# Changing a nanobody against a copper-binding protein from Erythrobacter aureus

The surface covered by the starting nanobody on this Erythrobacter aureus copper-binding protein combined a hydrophobic loop near the N-terminus, a patch of beta strands, a helix glutamate and a loop near the C-terminus.

Target sequence: MTNARRFSPIFVATVTPASIATGTAKNGNDYAKMQGATVQQDGKADKTMTVMAFGDQHAEVADHLIEGQPVDLAVQYDGGSLKVIGLPRAKAA

Starting nanobody: DVQLQESGGGSVQAGGSLTLSCTASGLISRSNVMGWYRQAPGKERELIATILYSGKADYKDSVQGRFIITRDNTGDNTKSTVTLQMNRLKPEDTAVYYCNTYDYRTDIRTWGQGTRVTVSS

Predicted structure:
Amino acid sequence: MTNARRFSPIFVATVTPASIATGTAKNGNDYAKMQGATVQQDGKADKTMTVMAFGDQHAEVADHLIEGQPVDLAVQYDGGSLKVIGLPRAKAA
Amino acid sequence: DVQLQESGGGSVQAGGSLTLSCTASGLISRSNVMGWYRQAPGKERELIATILYSGKADYKDSVQGRFIITRDNTGDNTKSTVTLQMNRLKPEDTAVYYCNTYDYRTDIRTWGQGTRVTVSS
């Protein structure tokens, strides 16, 4: 329960979702909510966070989100969670 | 390569407005994101606004509601122009403002030369 950073540069991280909830928000945007996701960046300790993908960003990455499977995502802090910005270079499985 | 040209800036009295512009030229794909940083004397450079290729924007709390970032892309992915409308300027907004691009698929980042903004009380 430390301060939440609302705003950061965009960066690439390896995200492993623990669970994925999907739906359609009130404004019509489809979304994916990755609760308990492991977030890995080079040179930093792993973190467990919520990662959210909305709208066009969700559409770009949706086929790559699989529970328990790591995926590289471009992300940005949004308060105490990460929002998905897009799909970086595709990784071989 | 992406090349940046910045324009705008200058001096205004507190409460005034200024418009900064930044044109990115080269290959500007949909994975290109743009933003504005600023650096006040004796301070670290700080990110204040980002804008995605789609036009979706986000802001640092200190400028939210006063600054508006917008983006116009050419349809052939060769040029993007980003505008920062700065309203209700305060002396603490005095800084050098830098345009920045980042392509998250190539990991290439490009910086503008910097544009000075001075807000006098």
């Amino acid at each position: 329960m430390t301060n939440a950073r609302r705003f950061s540069p965009i960066f690439v991280a390896t995200v492993t979702p623990a669970s994925i909830a999907t739906g359609t928000a009130k404004n019509g945007n489809d979304y994916a909510k990755m609760q308990g996701a492991t977030v890995q960046q080079d040179g930093k300790a792993d973190k467990t966070m919520t990662v959210m993908a909305f709208g066009d960003q969700h559409a770009e990455v949706a086929d790559h989100l699989i529970e328990g499977q790591p995926v590289d995502l471009a992300v940005q802090y949004d308060g105490g969670s990460l929002k998905v910005i897009g799909l970086p270079r595709a990784k071989a499985a | 390569d992406v090349q940046l040209q910045e324009s705008g800036g200058g001096s205004v009295q507190a409460g005034g407005s200024l418009t900064l512009s930044c044109t990115a030229s080269g290959l500007i794909s949909r994975s290109n994101v743009m933003g504005w940083y600023r650096q006040a004397p004796g301070k670290e450079r700080e990110l204040i606004a980002t804008i995605l290729y789609s036009g979706k924007a986000d802001y640092k709390d200190s400028v939210q509601g006063r600054f508006i970032i917008t983006r116009d892309n050419t349809g052939d992915n060769t040029k993007s122009t980003v505008t920062l409308q700065m309203n209700r300027l305060k002396p603490e907004d005095t800084a050098v403002y830098y345009c920045n691009t980042y392509d998250y698929r190539t990991d290439i980042r490009t910086w503008g030369q910097g544009t000075r903004v001075t807000v006098s009380s």

All structures and outcomes here were predicted by computation, and binding was never measured. Numbering runs sequentially along each chain, without an antibody scheme. Each candidate was built on the running best and compared with it.

## Candidate 1: R30H/L52V/D58I

Binder Arg30 had no steady contact, Leu52 rested on target Ile85, and binder Asp58 touched target Phe7 and paired with Lys83, close to Asp78. The calculation strongly disfavored these changes. Val52 only grazed target Ile85, while Ile58 met target Phe7 and Asp78 without the salt bridge. Thinner packing and a greasy group beside a carboxylate may both have hurt.

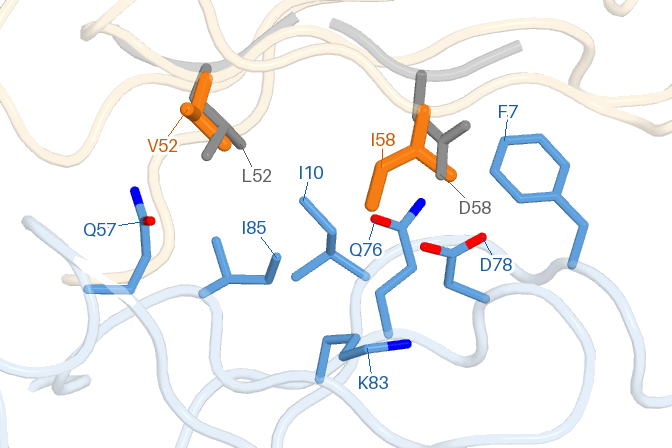
D58I and L52V near target Phe7, Asp78, Lys83 and Ile85, with old side chains gray, new ones orange and target residues blue. Each close-up shows one of several predicted models, with close polar atoms joined by dashes; the discussion ignores those that don't recur across predictions.

## Candidate 2: S54R/Y104D/R109K

In CDR3, Tyr104 lay against target Ala74, Ile85, Gly86 and Leu87 and hydrogen-bonded to Glu60. Binder Ser54 had no steady partner, and Arg109 grazed target Ile10. This was a far poorer predicted binder, with no reliable placement. Aspartate probably suited neither the hydrophobic patch nor the nearby glutamate.

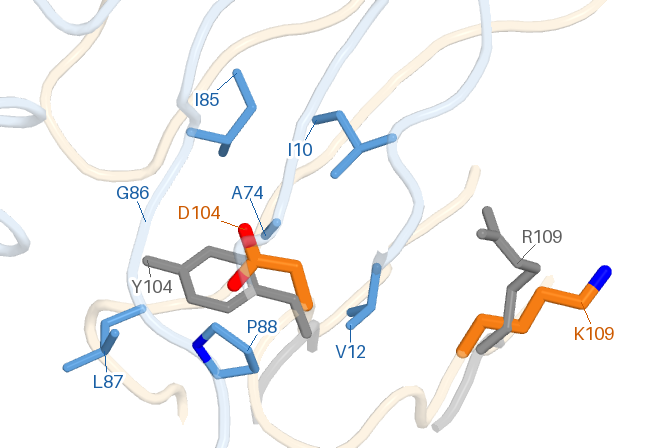
Y104D and R109K laid onto the earlier pose, near target Ile10, Ala74 and Ile85.

## Candidate 3: T50S/L52Q/Y59W

In CDR2, Thr50 hydrogen-bonded to target Gln76, Leu52 touched target Ile85, and Tyr59 brushed target Phe7. The changes were predicted to be very damaging. Those contacts survived, but binder Tyr104 lost its bond to target Glu60, perhaps reflecting a shift in the fit.

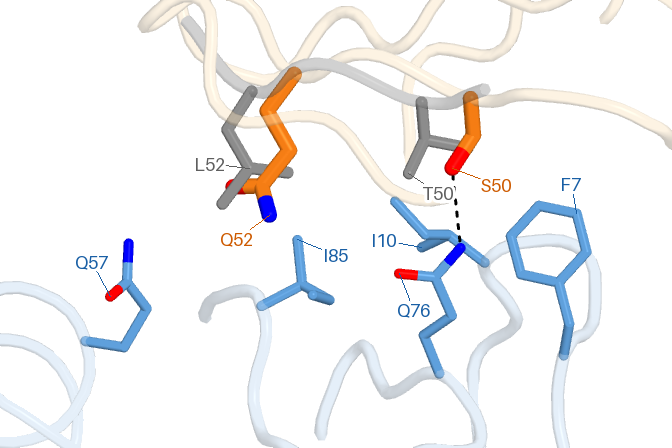
L52Q and T50S beside target Gln76 and Ile85.

## Candidate 4: D58H/Y102F/Y104D

Binder Asp58 paired with target Lys83, Tyr102 covered target Ile10, and Tyr104 occupied the hydrophobic patch. The set was predicted to destabilize the complex greatly, and no dependable arrangement emerged. Y104D, shared with candidate 2, was the likeliest cause, although never tested alone.

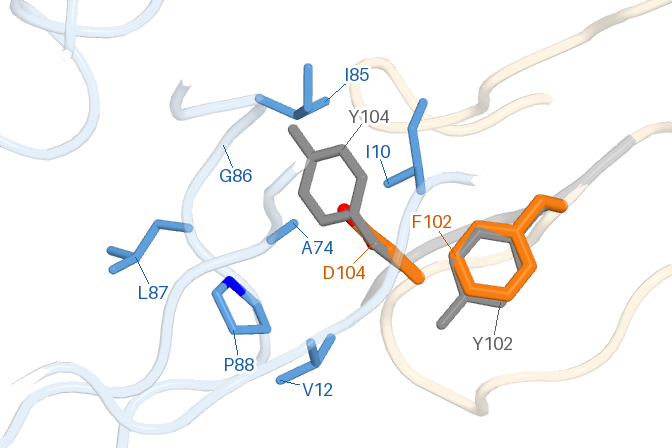
Y104D and Y102F overlaid on the earlier pose, near target Ile10, Ala74 and Leu87.

## Candidate 5: R30H/Y59M/Y104W

Binder Arg30 lacked a steady partner, Tyr59 skimmed target Phe7, and Tyr104 reached across the patch to target Glu60. The result was a poorer predicted binder. Trp104 kept most of the packing and added target Ile10, but lost Leu87 and Glu60. The larger ring apparently could not reproduce tyrosine's fit and hydroxyl bond.

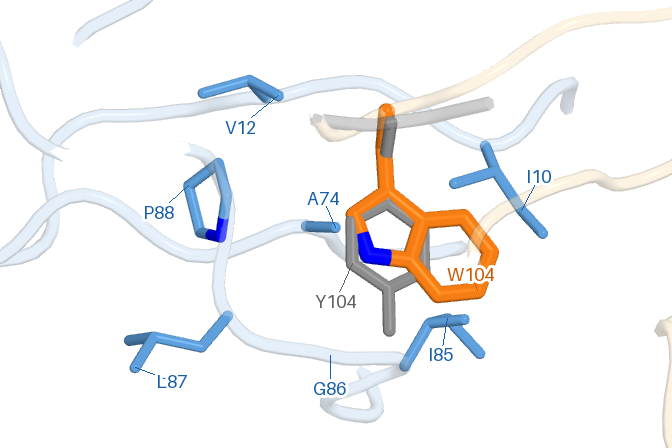
Y104W among target Ile10, Ala74, Ile85 and Leu87.

## Candidate 6: T50L/Y59K/Y102M

Binder Thr50 bonded to target Gln76, Tyr59 grazed target Phe7, and Tyr102 leaned on target Ile10. This combination was heavily disfavored by the calculation. Leu50 traded the hydrogen bond for contact with target Phe7 and Ile10, Met102 still reached Ile10, and binder Arg105 gained a backbone bond to target Arg89. Losing the polar partner or the aromatic ring may have outweighed those gains.

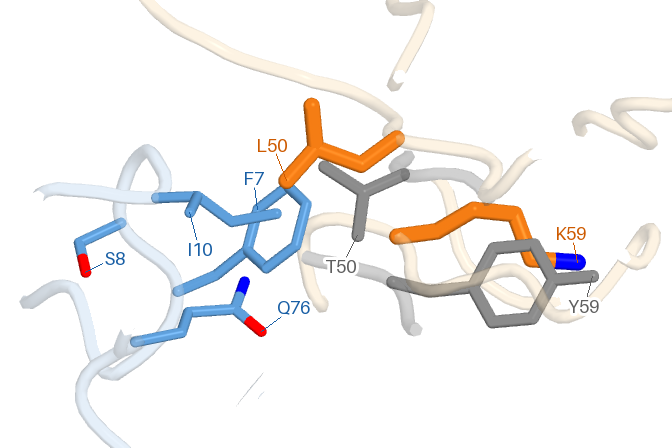
T50L and Y59K near target Phe7, Ile10 and Gln76.

## Candidate 7: R105Y/T106Y

In CDR3, Arg105 formed a salt bridge with target Glu60, bonded to the Leu87 backbone and touched Pro88. Binder Thr106 had no steady contact. The pair was predicted to be advantageous and became the running best.

Tyr105 lay on target Pro88 and Arg89, with a backbone-to-backbone bond to Arg89, against which Tyr106 also rested. Binder Tyr37 picked up target Pro9, while Thr50 lost its bond to target Gln76. Aromatic rings pack well against proline and arginine, which plausibly repaid the lost salt bridge.

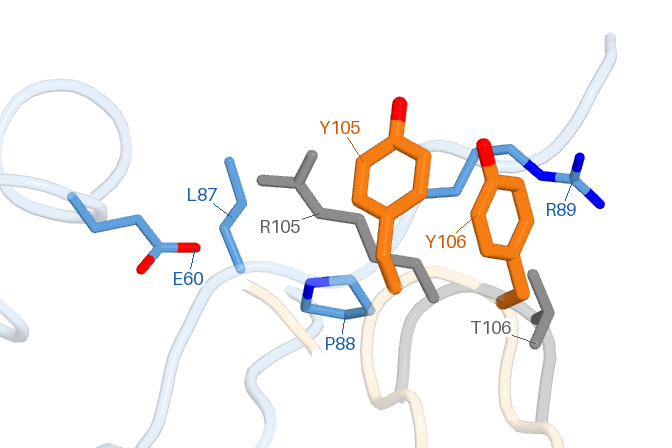
R105Y and T106Y with target Glu60, Leu87, Pro88 and Arg89.

## Candidate 8: V33A/D58E/Y102L

Binder Val33 and Tyr102 both touched target Ile10, and Asp58 now bridged target Arg5 and Lys83. The changes gave a much poorer predicted binder. Leu102 held on to target Ile10, but Ala33 hardly reached it, and Glu58 kept only the Lys83 bridge. Hydrogen bonds to target Arg5 and Glu60 also disappeared, suggesting a widely loosened interface despite a new contact with Val12.

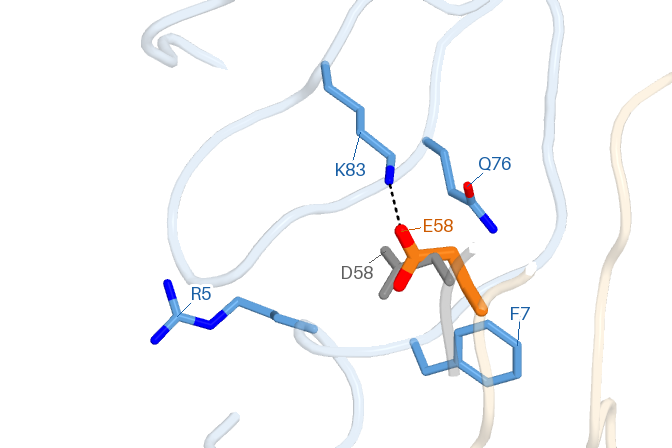
D58E beside target Arg5, Phe7 and Lys83.

## Candidate 9: D58K/Y106M

Binder Asp58 paired with target Arg5 and Lys83, while Tyr106 lay against target Arg89. The calculation disfavored the replacements. Lys58 paired with target Asp78 instead, and Met106 retained its contact. Binder Thr50 regained target Gln76, but binder Tyr59 and Asp61 lost their bonds to target Arg5. The new pairing seemingly did not cover the losses.

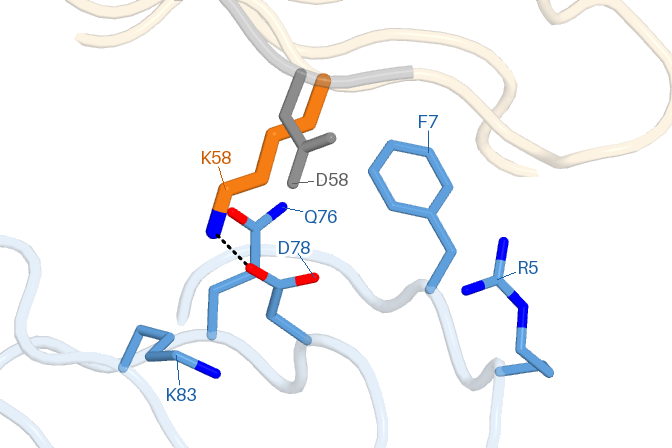
D58K near target Arg5, Asp78 and Lys83.

## Candidate 10: Y59W/Y104Q/Y106D

Binder Tyr59 bonded through its backbone to target Arg5, Tyr104 covered the patch, and Tyr106 touched target Arg89. Replacing all three was predicted to be severely damaging, leaving the nanobody's position uncertain. Exchanging two packed CDR3 rings for smaller polar groups probably removed too much contact surface.

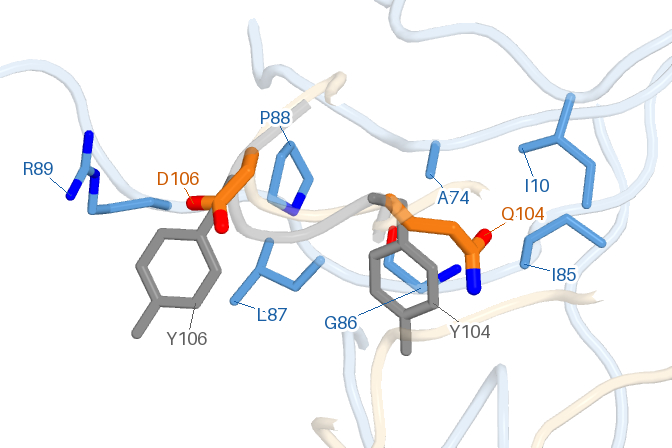
Y104Q and Y106D placed on the earlier pose, near target Ala74, Ile85 and Arg89.

## Candidate 11: T50K/Y105E

Binder Thr50 lightly touched target Phe7 and Gln76, and Tyr105 covered target Pro88 and Arg89. This candidate was strongly disfavored by the calculation and could not be placed reliably. A long, charged lysine may have crowded the interface, while glutamate offered no ring for packing.

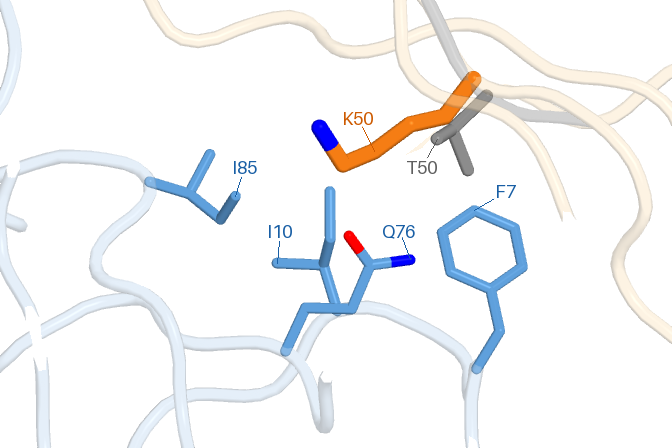
T50K among target Phe7, Ile10, Gln76 and Ile85.

## Candidate 12: Y104M/Y105E

Together, binder Tyr104 and Tyr105 contacted target Glu60, Ala74 and the stretch from Ile85 to Arg89. Predicted binding was far poorer without them. Met104 touched only target Ala74 and Pro88, and Glu105 moved its backbone bond to target Pro88 and engaged Ala90. Links to target Arg5 vanished too. CDR3 appeared to have slipped along the target.

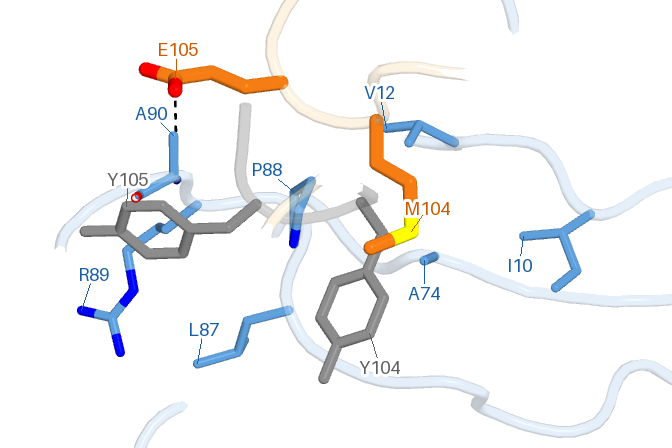
Y104M and Y105E near target Ala74, Pro88, Arg89 and Ala90.

## Candidate 13: K56F/Y104F

Binder Lys56 grazed target Gln57, while Tyr104 covered the patch and bonded to target Glu60. The pair was predicted to destabilize the complex. Phe56 found no steady partner, and Phe104 kept the packing without the hydrogen bond. This pointed to a role for the tyrosine hydroxyl, though K56F could have contributed.

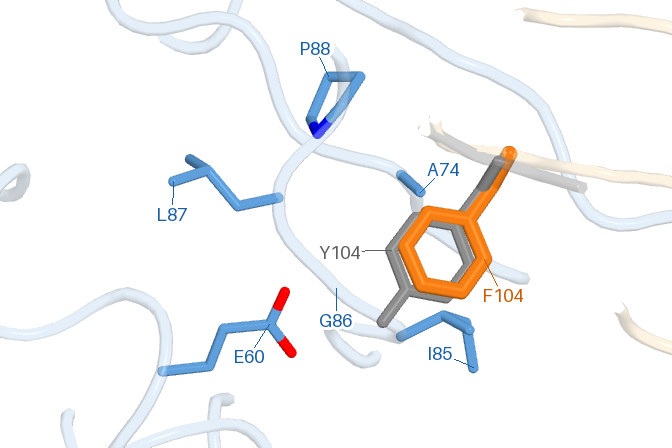
Y104F with target Glu60, Ala74, Ile85 and Leu87.

## Candidate 14: N32I/D58A/R109Q

Binder Asn32 had no steady contact, Asp58 bridged target Arg5 and Lys83, and binder Arg109 bonded to the backbone of target Ile10. The calculation favored this set, which was carried forward in the running best.

Ala58 still touched target Phe7, while Ile32 and Gln109 had no steady partners. Binder Thr50 recovered its bond to target Gln76, but the salt bridges and several other contacts with the N-terminal loop were gone. Removing a negative charge near target Asp78 may have helped, but the contacts did not clearly explain the gain.

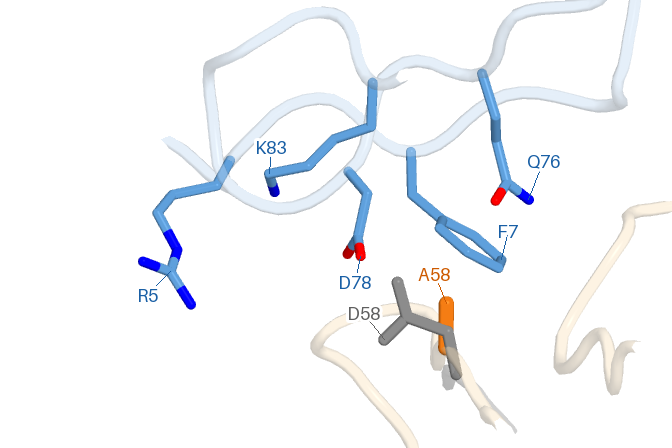
D58A beside target Arg5, Phe7, Asp78 and Lys83.

## Candidate 15: K56L/Y59F/Y105E

Binder Lys56 skimmed target Phe54 and Gln57, Tyr59 brushed target Phe7, and Tyr105 lay on target Pro88 and Arg89. The changes were predicted to be highly damaging. Leu56 and Phe59 stayed marginal, while Glu105 kept the backbone bond but lost the packing, suggesting that the ring itself mattered.

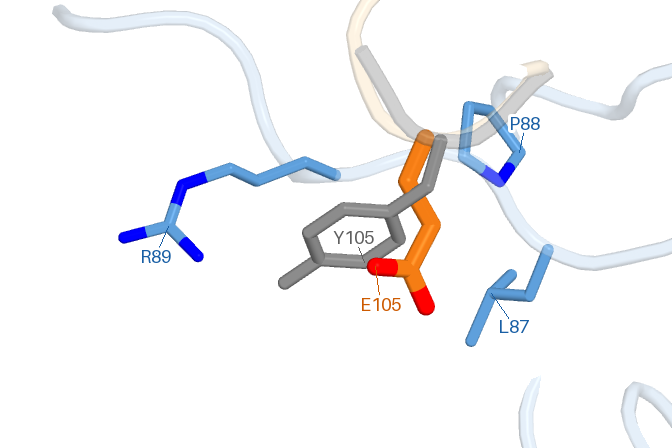
Y105E next to target Leu87, Pro88 and Arg89.

## Candidate 16: K56T/A58N/Y106T

Binder Lys56 sat at the rim, Ala58 touched target Phe7, and Tyr106 leaned on target Arg89. A poorer predicted binder resulted. Asn58 added a hydrogen bond to target Gln76, but neither threonine made steady contact. Losing the ring against Arg89 seemed the likeliest cost.

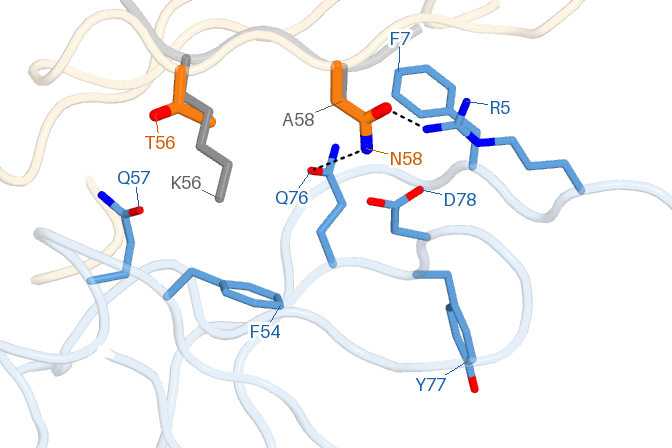
A58N and K56T near target Phe7, Phe54, Gln57 and Gln76.

## Candidate 17: S54N/A58N

Binder Ser54 just reached target Asp56 and Gln57, and Ala58 rested on target Phe7. The changes were predicted to be tolerated, with about the same outcome, so the running best stayed. Asn54 bonded to target Asp56, Asn58 bonded to target Gln76, and binder Asp61 paired with target Arg6. These polar contacts may only have repaid the cost of shedding water.

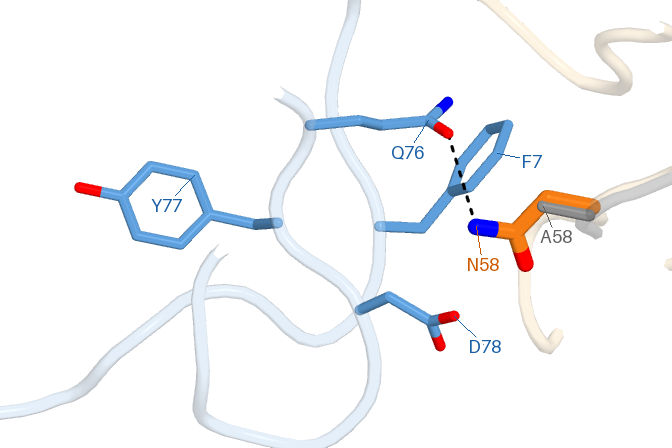
A58N beside target Phe7, Gln76, Tyr77 and Asp78.

## What the predictions favor on this target

The best design was candidate 14, carrying N32I/D58A/R105Y/T106Y/R109Q. It was a far better predicted binder than the start, with a confidently modelled interface.

Final nanobody: DVQLQESGGGSVQAGGSLTLSCTASGLISRSIVMGWYRQAPGKERELIATILYSGKAAYKDSVQGRFIITRDNTGDNTKSTVTLQMNRLKPEDTAVYYCNTYDYYYDIQTWGQGTRVTVSS

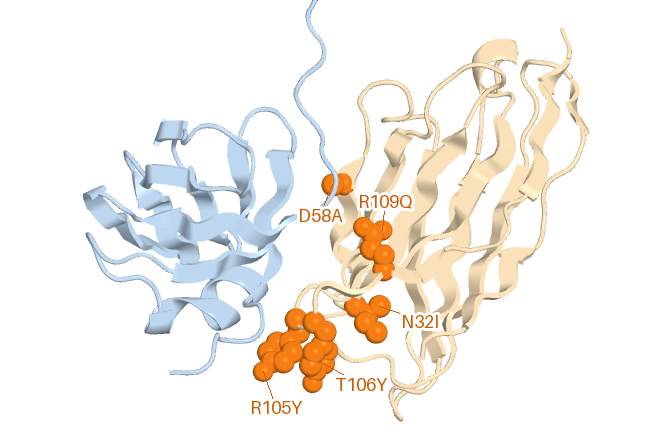
The final complex, with the target pale blue, the binder pale orange and side chains that differ from the start as orange spheres.

The predictions favored three consecutive tyrosines in CDR3. Tyr104 supplied a ring for the patch around target Ile85 and a hydroxyl for Glu60, and every candidate replacing it fared worse. Binder Tyr105 covered target Pro88 and Arg89, and Tyr106 added packing against that arginine.

Elsewhere, the favored design held target Ile10 with binder Val33 and Tyr102, and target Phe7 with binder Leu47, Ala58 and Lys60. Binder Thr50 offered a small polar partner for target Gln76, and Leu52 reached target Gln57 and Ile85. At binder position 58, small neutral residues appeared sufficient without a salt bridge.

Because changes always came in groups, these preferences remain inferences. The predictions argued against acidic or nonaromatic residues at binder positions 104 to 106, long side chains at 50, and shorter hydrophobic ones at 33 and 52.